Editing a minibinder against a bacterial carbonic anhydrase

The binder covers a patch of bacterial carbonic anhydrase made of two helices and a neighbouring loop. The surface is chemically mixed, with aliphatic and aromatic side chains lying among polar and positively charged ones.

Target sequence: MRFCTVINCMDGRVQLPVIQYLQNRFNCEYVDVISEPGPNRILAEQTDSTLIASILSRLTISVDKHQSRQIAVVGHHDCAGNPVSKETQLEHLHKAVQFIARRYPEHTVIGLWVDENWRVEEVC

Starting minibinder, 65 residues: GKSKLQKLLDRLDELAESKDFKDAEEMEEEFEEFFEDNGGEEFTKQEKMLFEVEMDILINKKFGN

In silico complex, binder last:
């Protein structure tokens, strides 16, 4: 059984597109989902260490119990948890990916953007 | 009043501002030593994770970009 992990927005419009993209991109059967409203902002702004610790705790479970070695972080069009421009969301996404990658230096960490047509693009 | 962990985190913030660290590795080593010297083993797993997150945030703020 091959697992990967996604730190995704709770928005229902992005769930299936992201899962399907990752199953193909990482050749994994299952995608463990860690869900927050606007996780790119949360991980980039780093103003709530308790929430970040909770995200990392759940990520550690996926890595340790399911042997996930491949992690994605998601930003998306029309995100209530991060209601800023696409440019700013992408800046948050880059910072979030770098933060996760620093903690998991032997893992693959990518950033995904889901556009206004709900299509997934790998942007970092 | 503040919890024992929150008091330690406040002191970690002060340590982060009080020294010029050469690089992220040195900063991490000093923060881990600070935690150990101040009763780190007495904290719960959840409390240790919170300390690690705060340490990582401070290091990223200084050496991340």
């Amino acid at each position: 059984m091959r697992f990967c992990t996604v730190i995704n927005c709770m928005d229902g419009r992005v769930q299936l597109p992201v899962i399907q993209y990752l199953q193909n991109r990482f050749n994994c059967e299952y995608v463990d989902v860690i869900s927050e409203p606007g996780p790119n902002r949360i991980l980039a702004e780093q103003t709530d260490s308790t929430l970040i610790a909770s995200i990392l705790s759940r990520l550690t479970i996926s890595v340790d119990k399911h042997q996930s070695r491949q992690i994605a972080v998601v930003g998306h069009h029309d995100c209530a948890g991060n209601p800023v421009s696409k440019e700013t969301q992408l800046e948050h996404l880059h910072k979030a990916v770098q933060f996760i990658a620093r903690r998991y230096p032997e893992h693959t960490v990518i950033g995904l953007w889901v556009d206004e047509n709900w299509r997934v693009e790998e942007v970092c | 009043g503040k919890s024992k962990l929150q008091k330690l985190l406040d002191r970690l913030d002060e340590l982060a501002e009080s020294k010029d660290f050469k690089d992220a590795e040195e900063m991490e080593e000093e923060f881990e030593e600070f935690f150990e010297d101040n009763g780190g083993e007495e904290f719960t797993k959840q409390e240790k994770m919170l300390f690690e997150v705060e340490m990582d945030i401070l290091i990223n703020k200084k050496f991340g970009n």

All structures and binding outcomes here are predictions from a computer model, and none is measured. Each candidate carries one edit and is compared with the working design, the best sequence so far. At first this is the starting minibinder, which the model cannot place on the target with confidence.

The first candidate carries I57Y, in the binder's third helix, and the edit is predicted to be damaging. A compact, branched hydrocarbon gives way to a large aromatic ring with a hydroxyl. Neither version has a dependable placement, so contacts cannot explain the loss. The working design keeps I57.

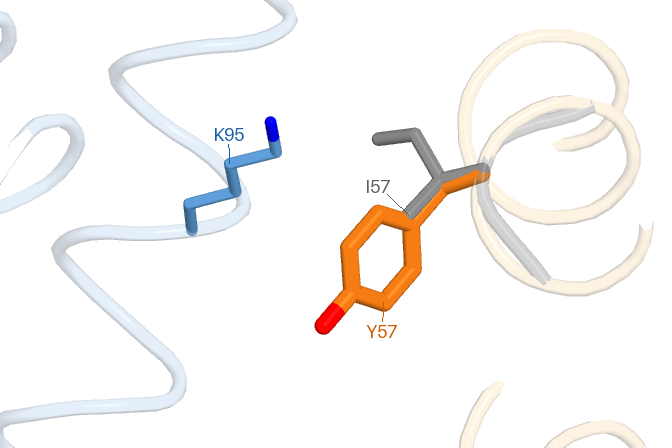
I57Y near target K95, with the old binder laid onto the new pose, the old side chain in gray, the new one in orange and target residues in blue. These views use one predicted model apiece and draw its polar contacts as dashes; some don't hold up in repeat predictions, and the text doesn't count them.

With V53S, one turn earlier in the same helix, the modelled interaction gets weaker. Serine offers less nonpolar surface than valine, which may matter, but the binding position is uncertain before and after, and no particular contact can be blamed. V53 stays.

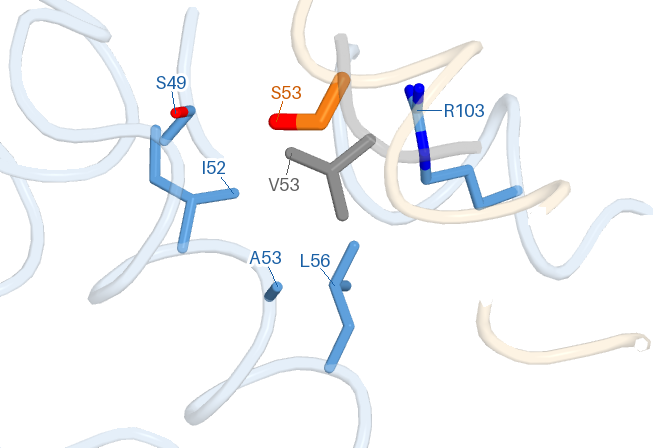
V53S with target S49, I52, A53, L56 and R103.

N65S, in the loop at the binder's C-terminus, is predicted to be tolerated. One neutral polar side chain replaces another, and the binder still has no clear seat on the target. With no gain, the edit is not carried forward.

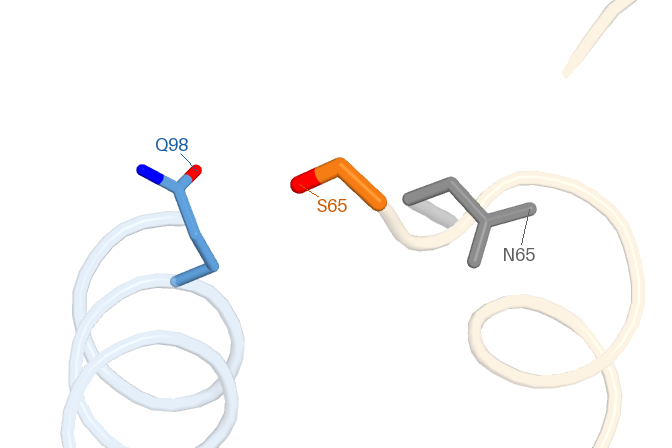
N65S shown with target Q98.

D56E, in the third helix, leaves the modelled interaction about as it was. The candidate does take up a definite position, with binder E56 lying against target F99 and forming salt bridges to target R102 and R103. The extra methylene may help the acid reach these arginines, but the pairing brings no clear advantage. The working design keeps D56.

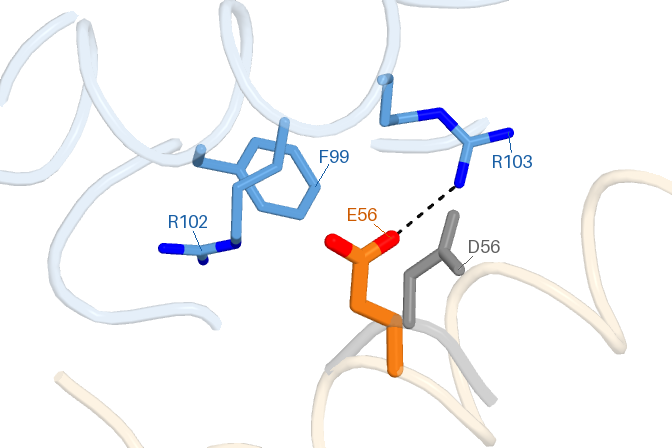
D56E among target F99, R102 and R103.

E36K reverses a charge in the binder's second helix and is predicted to be tolerated. Neither form docks reliably, so there are no contacts to compare. The edit is set aside.

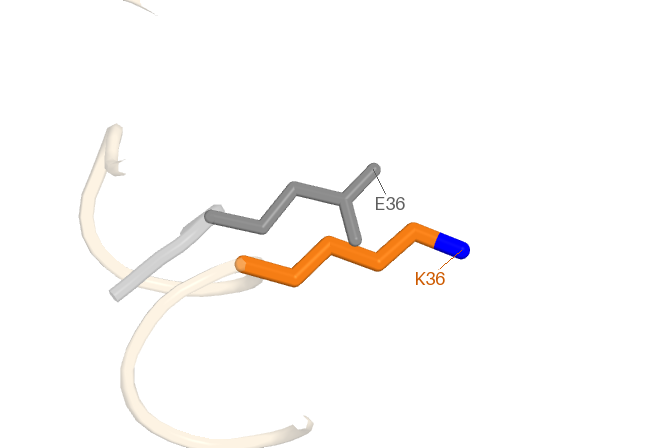
E36K, with no target residue close enough to draw.

For I57L, in the third helix, the modelled interaction is essentially unchanged. Leucine keeps the size and hydrophobicity of isoleucine and only moves the branch point, which is consistent with a neutral result. The placement remains unresolved, and I57 stays.

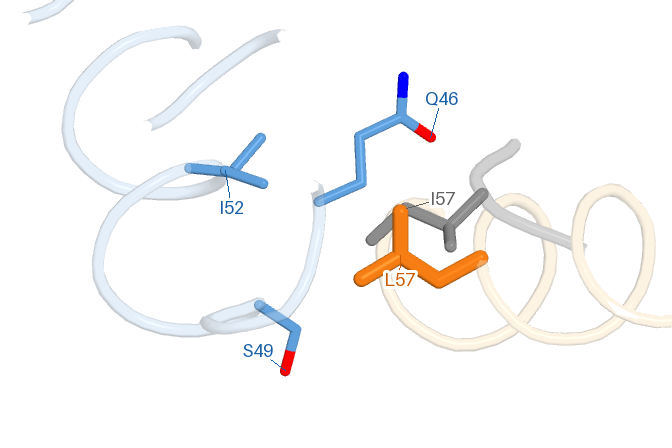
I57L beside target Q46, S49 and I52.

I57M is predicted to be damaging and is dropped. Methionine is also hydrophobic, but it is longer, unbranched and more flexible. Taken with tyrosine and leucine, this suggests that the position prefers a compact, branched shape, although there is no trustworthy pose to confirm it.

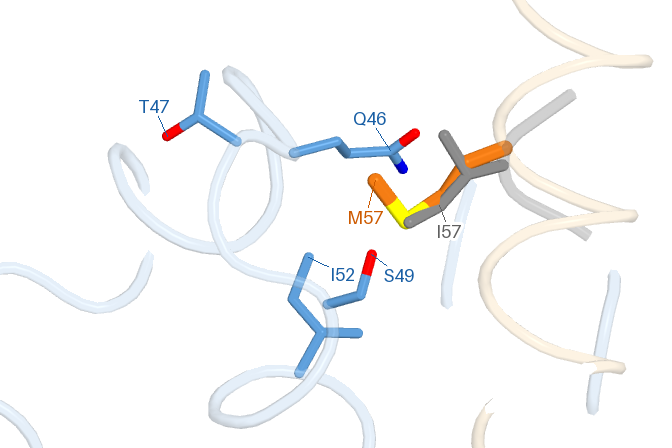
I57M with target Q46, T47, S49 and I52.

The modelled interaction gets weaker with M49Q, early in the third helix. Glutamine has about the reach of methionine but ends in a polar amide, so lost hydrophobic character is a plausible cause. The contacts are too uncertain in both versions to check this, and binder M49 is retained.

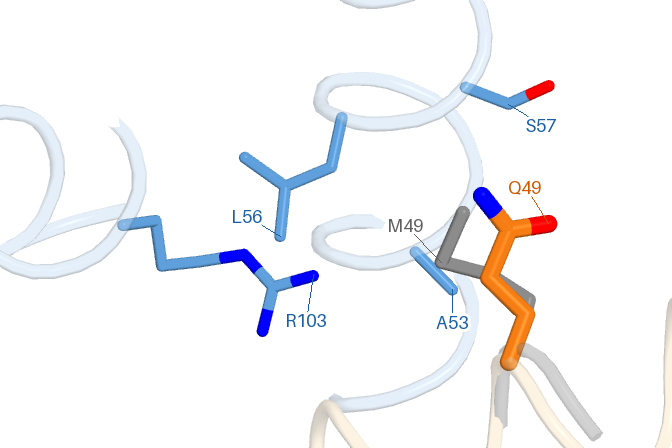
M49Q with target A53, L56, S57 and R103.

N65Q, back at the C-terminus, is predicted to be tolerated. Lengthening the amide side chain by one carbon does no more than serine did to settle the binder on the target. The working design is unchanged.

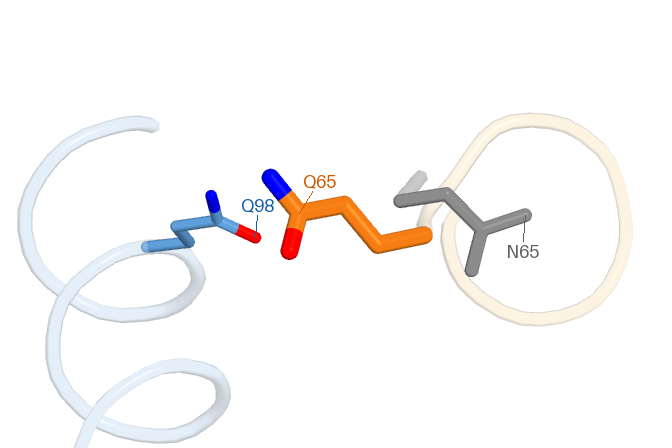
N65Q shown with target Q98.

After E54D, in the third helix, the modelled interaction holds level. The side chain shortens while keeping its negative charge, and the binder's position stays in doubt either way. The starting sequence remains the working design.

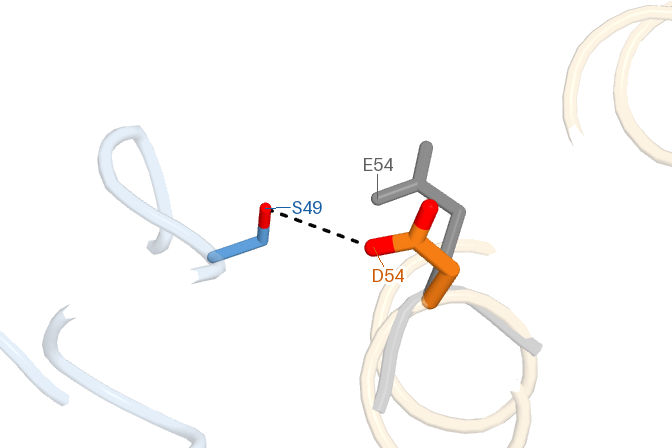
E54D beside target S49.

With D56M, in the third helix, the modelled interaction gets much stronger. The previously unsettled binder now has a defined position, with M56 resting against target L56, F99 and R103. These residues come from both target helices, and a flexible, nonpolar methionine suits a site made of a leucine, an aromatic ring and the hydrocarbon stem of an arginine. Glutamate also reached target F99 and paired with the arginines, yet gained nothing, so the likely lesson is that this site rewards hydrophobic packing more than charge pairing. This candidate becomes the working design.

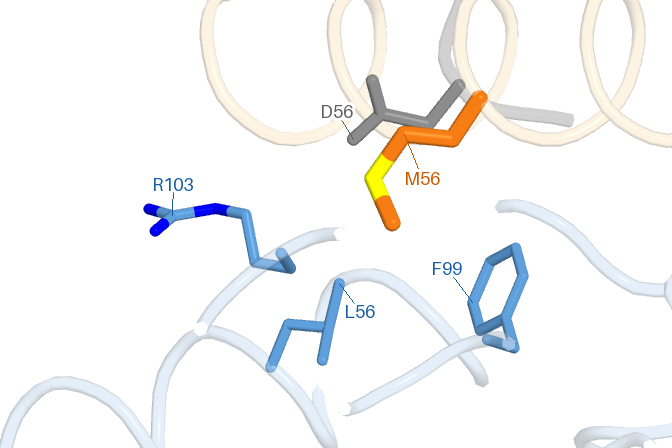
D56M among target L56, F99 and R103.

N60D, one turn further along the helix, is predicted to be tolerated. Binder N60 forms a hydrogen bond to Q46 in the target loop, and D60 keeps that bond while also touching target F99. The two side chains are nearly the same shape and both can accept a hydrogen bond, which probably explains the even result. N60 stays.

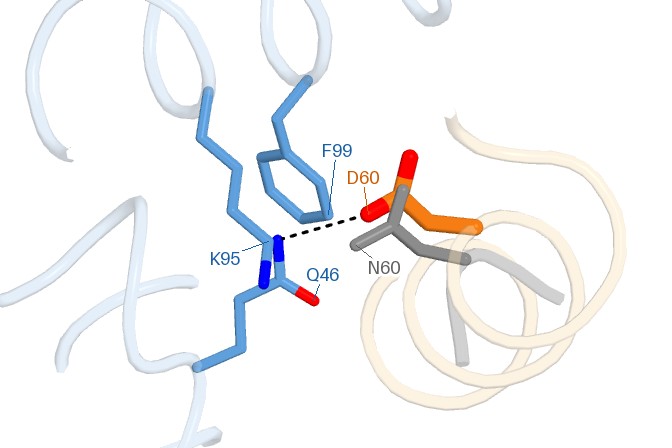
N60D with target Q46, K95 and F99.

E54N, in the third helix, is predicted to be advantageous. Both the old glutamate and the new asparagine form a hydrogen bond to target S49, so the contact alone does not explain the gain. A neutral amide may be cheaper than a carboxylate to pull partly out of water. That would fit the flat result for E54D, although that edit was made before the binder had a stable placement. N54 joins M56 in the working design.

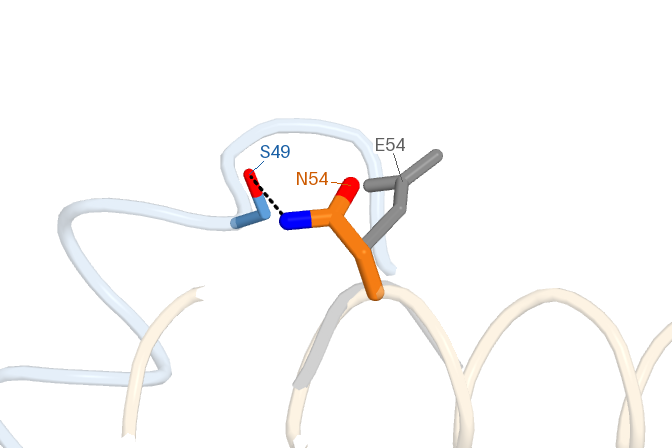
E54N beside target S49.

I57R makes the modelled interaction much weaker. In the working design, binder I57 sits against target Q46, S49 and F99, whereas with arginine the binder no longer docks convincingly at all. A long, charged side chain probably cannot fit where the compact isoleucine does, in line with the earlier losses for tyrosine and methionine. The edit is discarded.

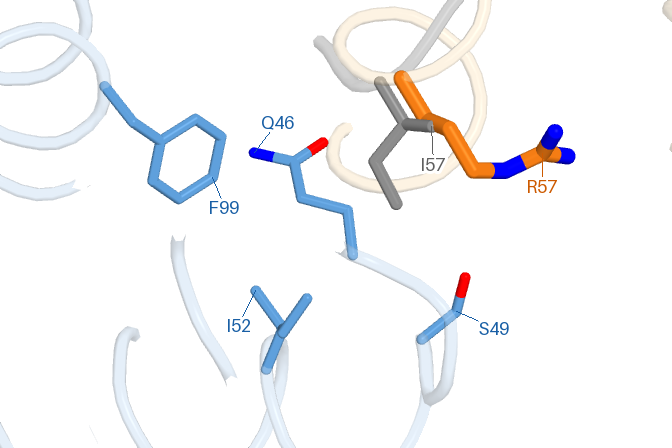
I57R with target Q46, S49, I52 and F99.

At the end of the third helix, G64F is predicted to be advantageous. Glycine has no side chain and makes no lasting contact with the target, while the new phenylalanine lies against target R102. Aromatic rings pair well with the flat, positively charged end of arginine, so the edit plausibly extends the interface by another turn. Replacing glycine may also steady the helix end. The working design now carries D56M, E54N and G64F.

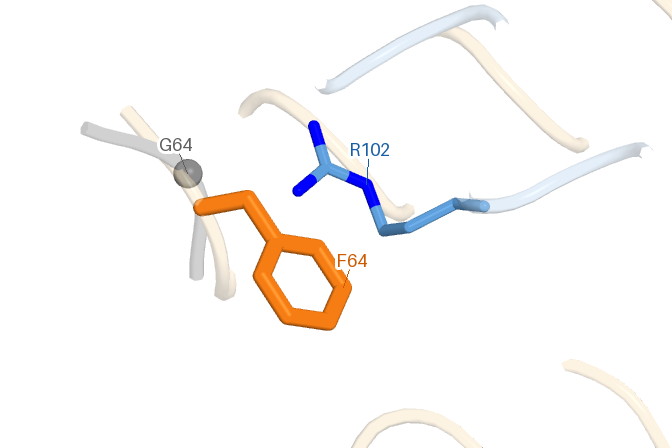
G64F beside target R102.

E36K comes up again, now on this working design, and the modelled interaction hardly moves. Neither glutamate nor lysine at this second-helix position keeps any regular contact with the target, which is the likely reason the charge makes so little difference. E36 is retained.

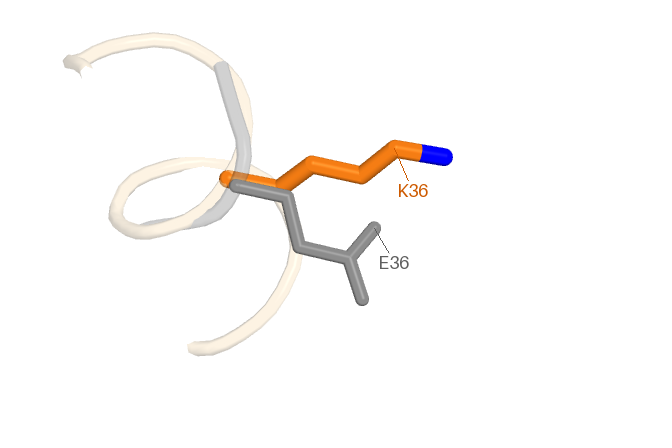
E36K, with no target residue within drawing distance.

I57S is predicted to be severely damaging. Binder I57 at this stage contacts target Q46 and S49, and with serine the model loses its confidence in the placement. Although both target partners are polar, a small polar side chain is no substitute, presumably because it lacks the nonpolar bulk to fill the space against them. The working design keeps I57.

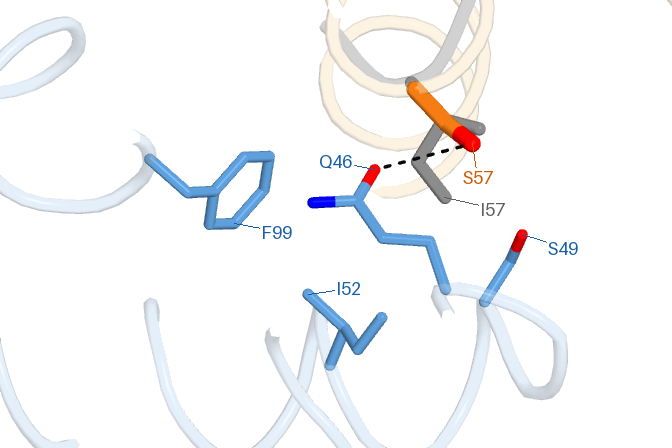
I57S with target Q46, S49, I52 and F99.

With N60Y, in the third helix, the modelled interaction gets weaker. Binder N60 now forms hydrogen bonds to target Q46 and R102 and leans on target F99. Tyrosine presses against target Q46, Q98 and F99 and makes a hydrogen bond to Q98, while elsewhere binder E28 gains a salt bridge to target R102. Both original hydrogen bonds are lost, however, and the new contacts apparently do not make up for them. Since aspartate kept the bond to target Q46 and was tolerated, a short polar side chain seems to suit this position. The edit is not kept.

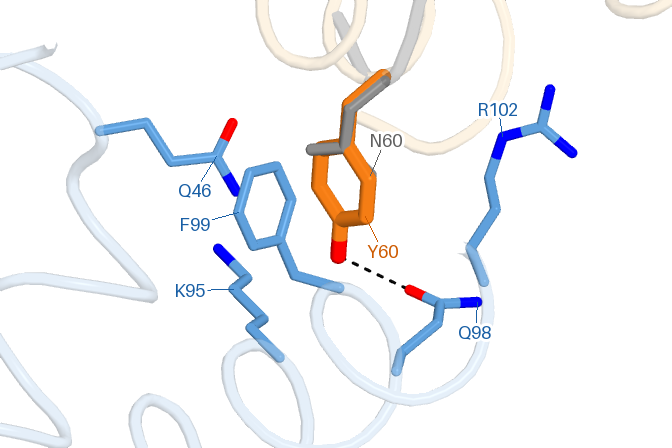
N60Y with target Q46, K95, Q98, F99 and R102.

The best design overall carries E54N, D56M and G64F. Its predicted interaction is far stronger than that of the starting sequence, and its interface is modelled with confidence.

Final sequence: GKSKLQKLLDRLDELAESKDFKDAEEMEEEFEEFFEDNGGEEFTKQEKMLFEVNMMILINKKFFN

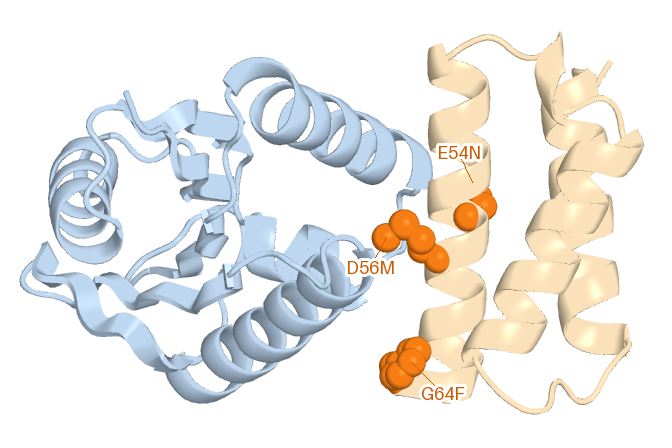
The whole final complex, with the target in pale blue, the binder in pale orange and the side chains changed by E54N, D56M and G64F as orange spheres.

The predictions favor a binder that lays one helix, here the third, along the two target helices and their neighbouring loop, with a nonpolar stripe down the middle. Binder M49 meets target A53 and L56, binder L50 meets target S49, and binder V53 covers target S49, I52 and A53. The largest gain comes from methionine at binder position 56, against target L56, F99 and R103. Binder position 57 does best with a compact, branched hydrophobic residue against target Q46 and S49. Isoleucine serves, and leucine is tolerated, though it is tried only on the starting sequence.

Around that stripe, the predictions favor short polar side chains that make hydrogen bonds: asparagine at binder position 54 for target S49, and asparagine or aspartate at position 60 for target Q46. An aromatic ring at binder position 64 is favored against target R102. Binder E52 forms a salt bridge with target R103, but, like L50, it is never edited, so its contribution is untested.

The predictions argue against polar replacements at binder positions 49 and 53, against aromatic, long, charged or small polar residues at 57, and against a bulky ring at 60. They also favor keeping position 56 hydrophobic rather than acidic, even though the target's arginines are within reach of a salt bridge.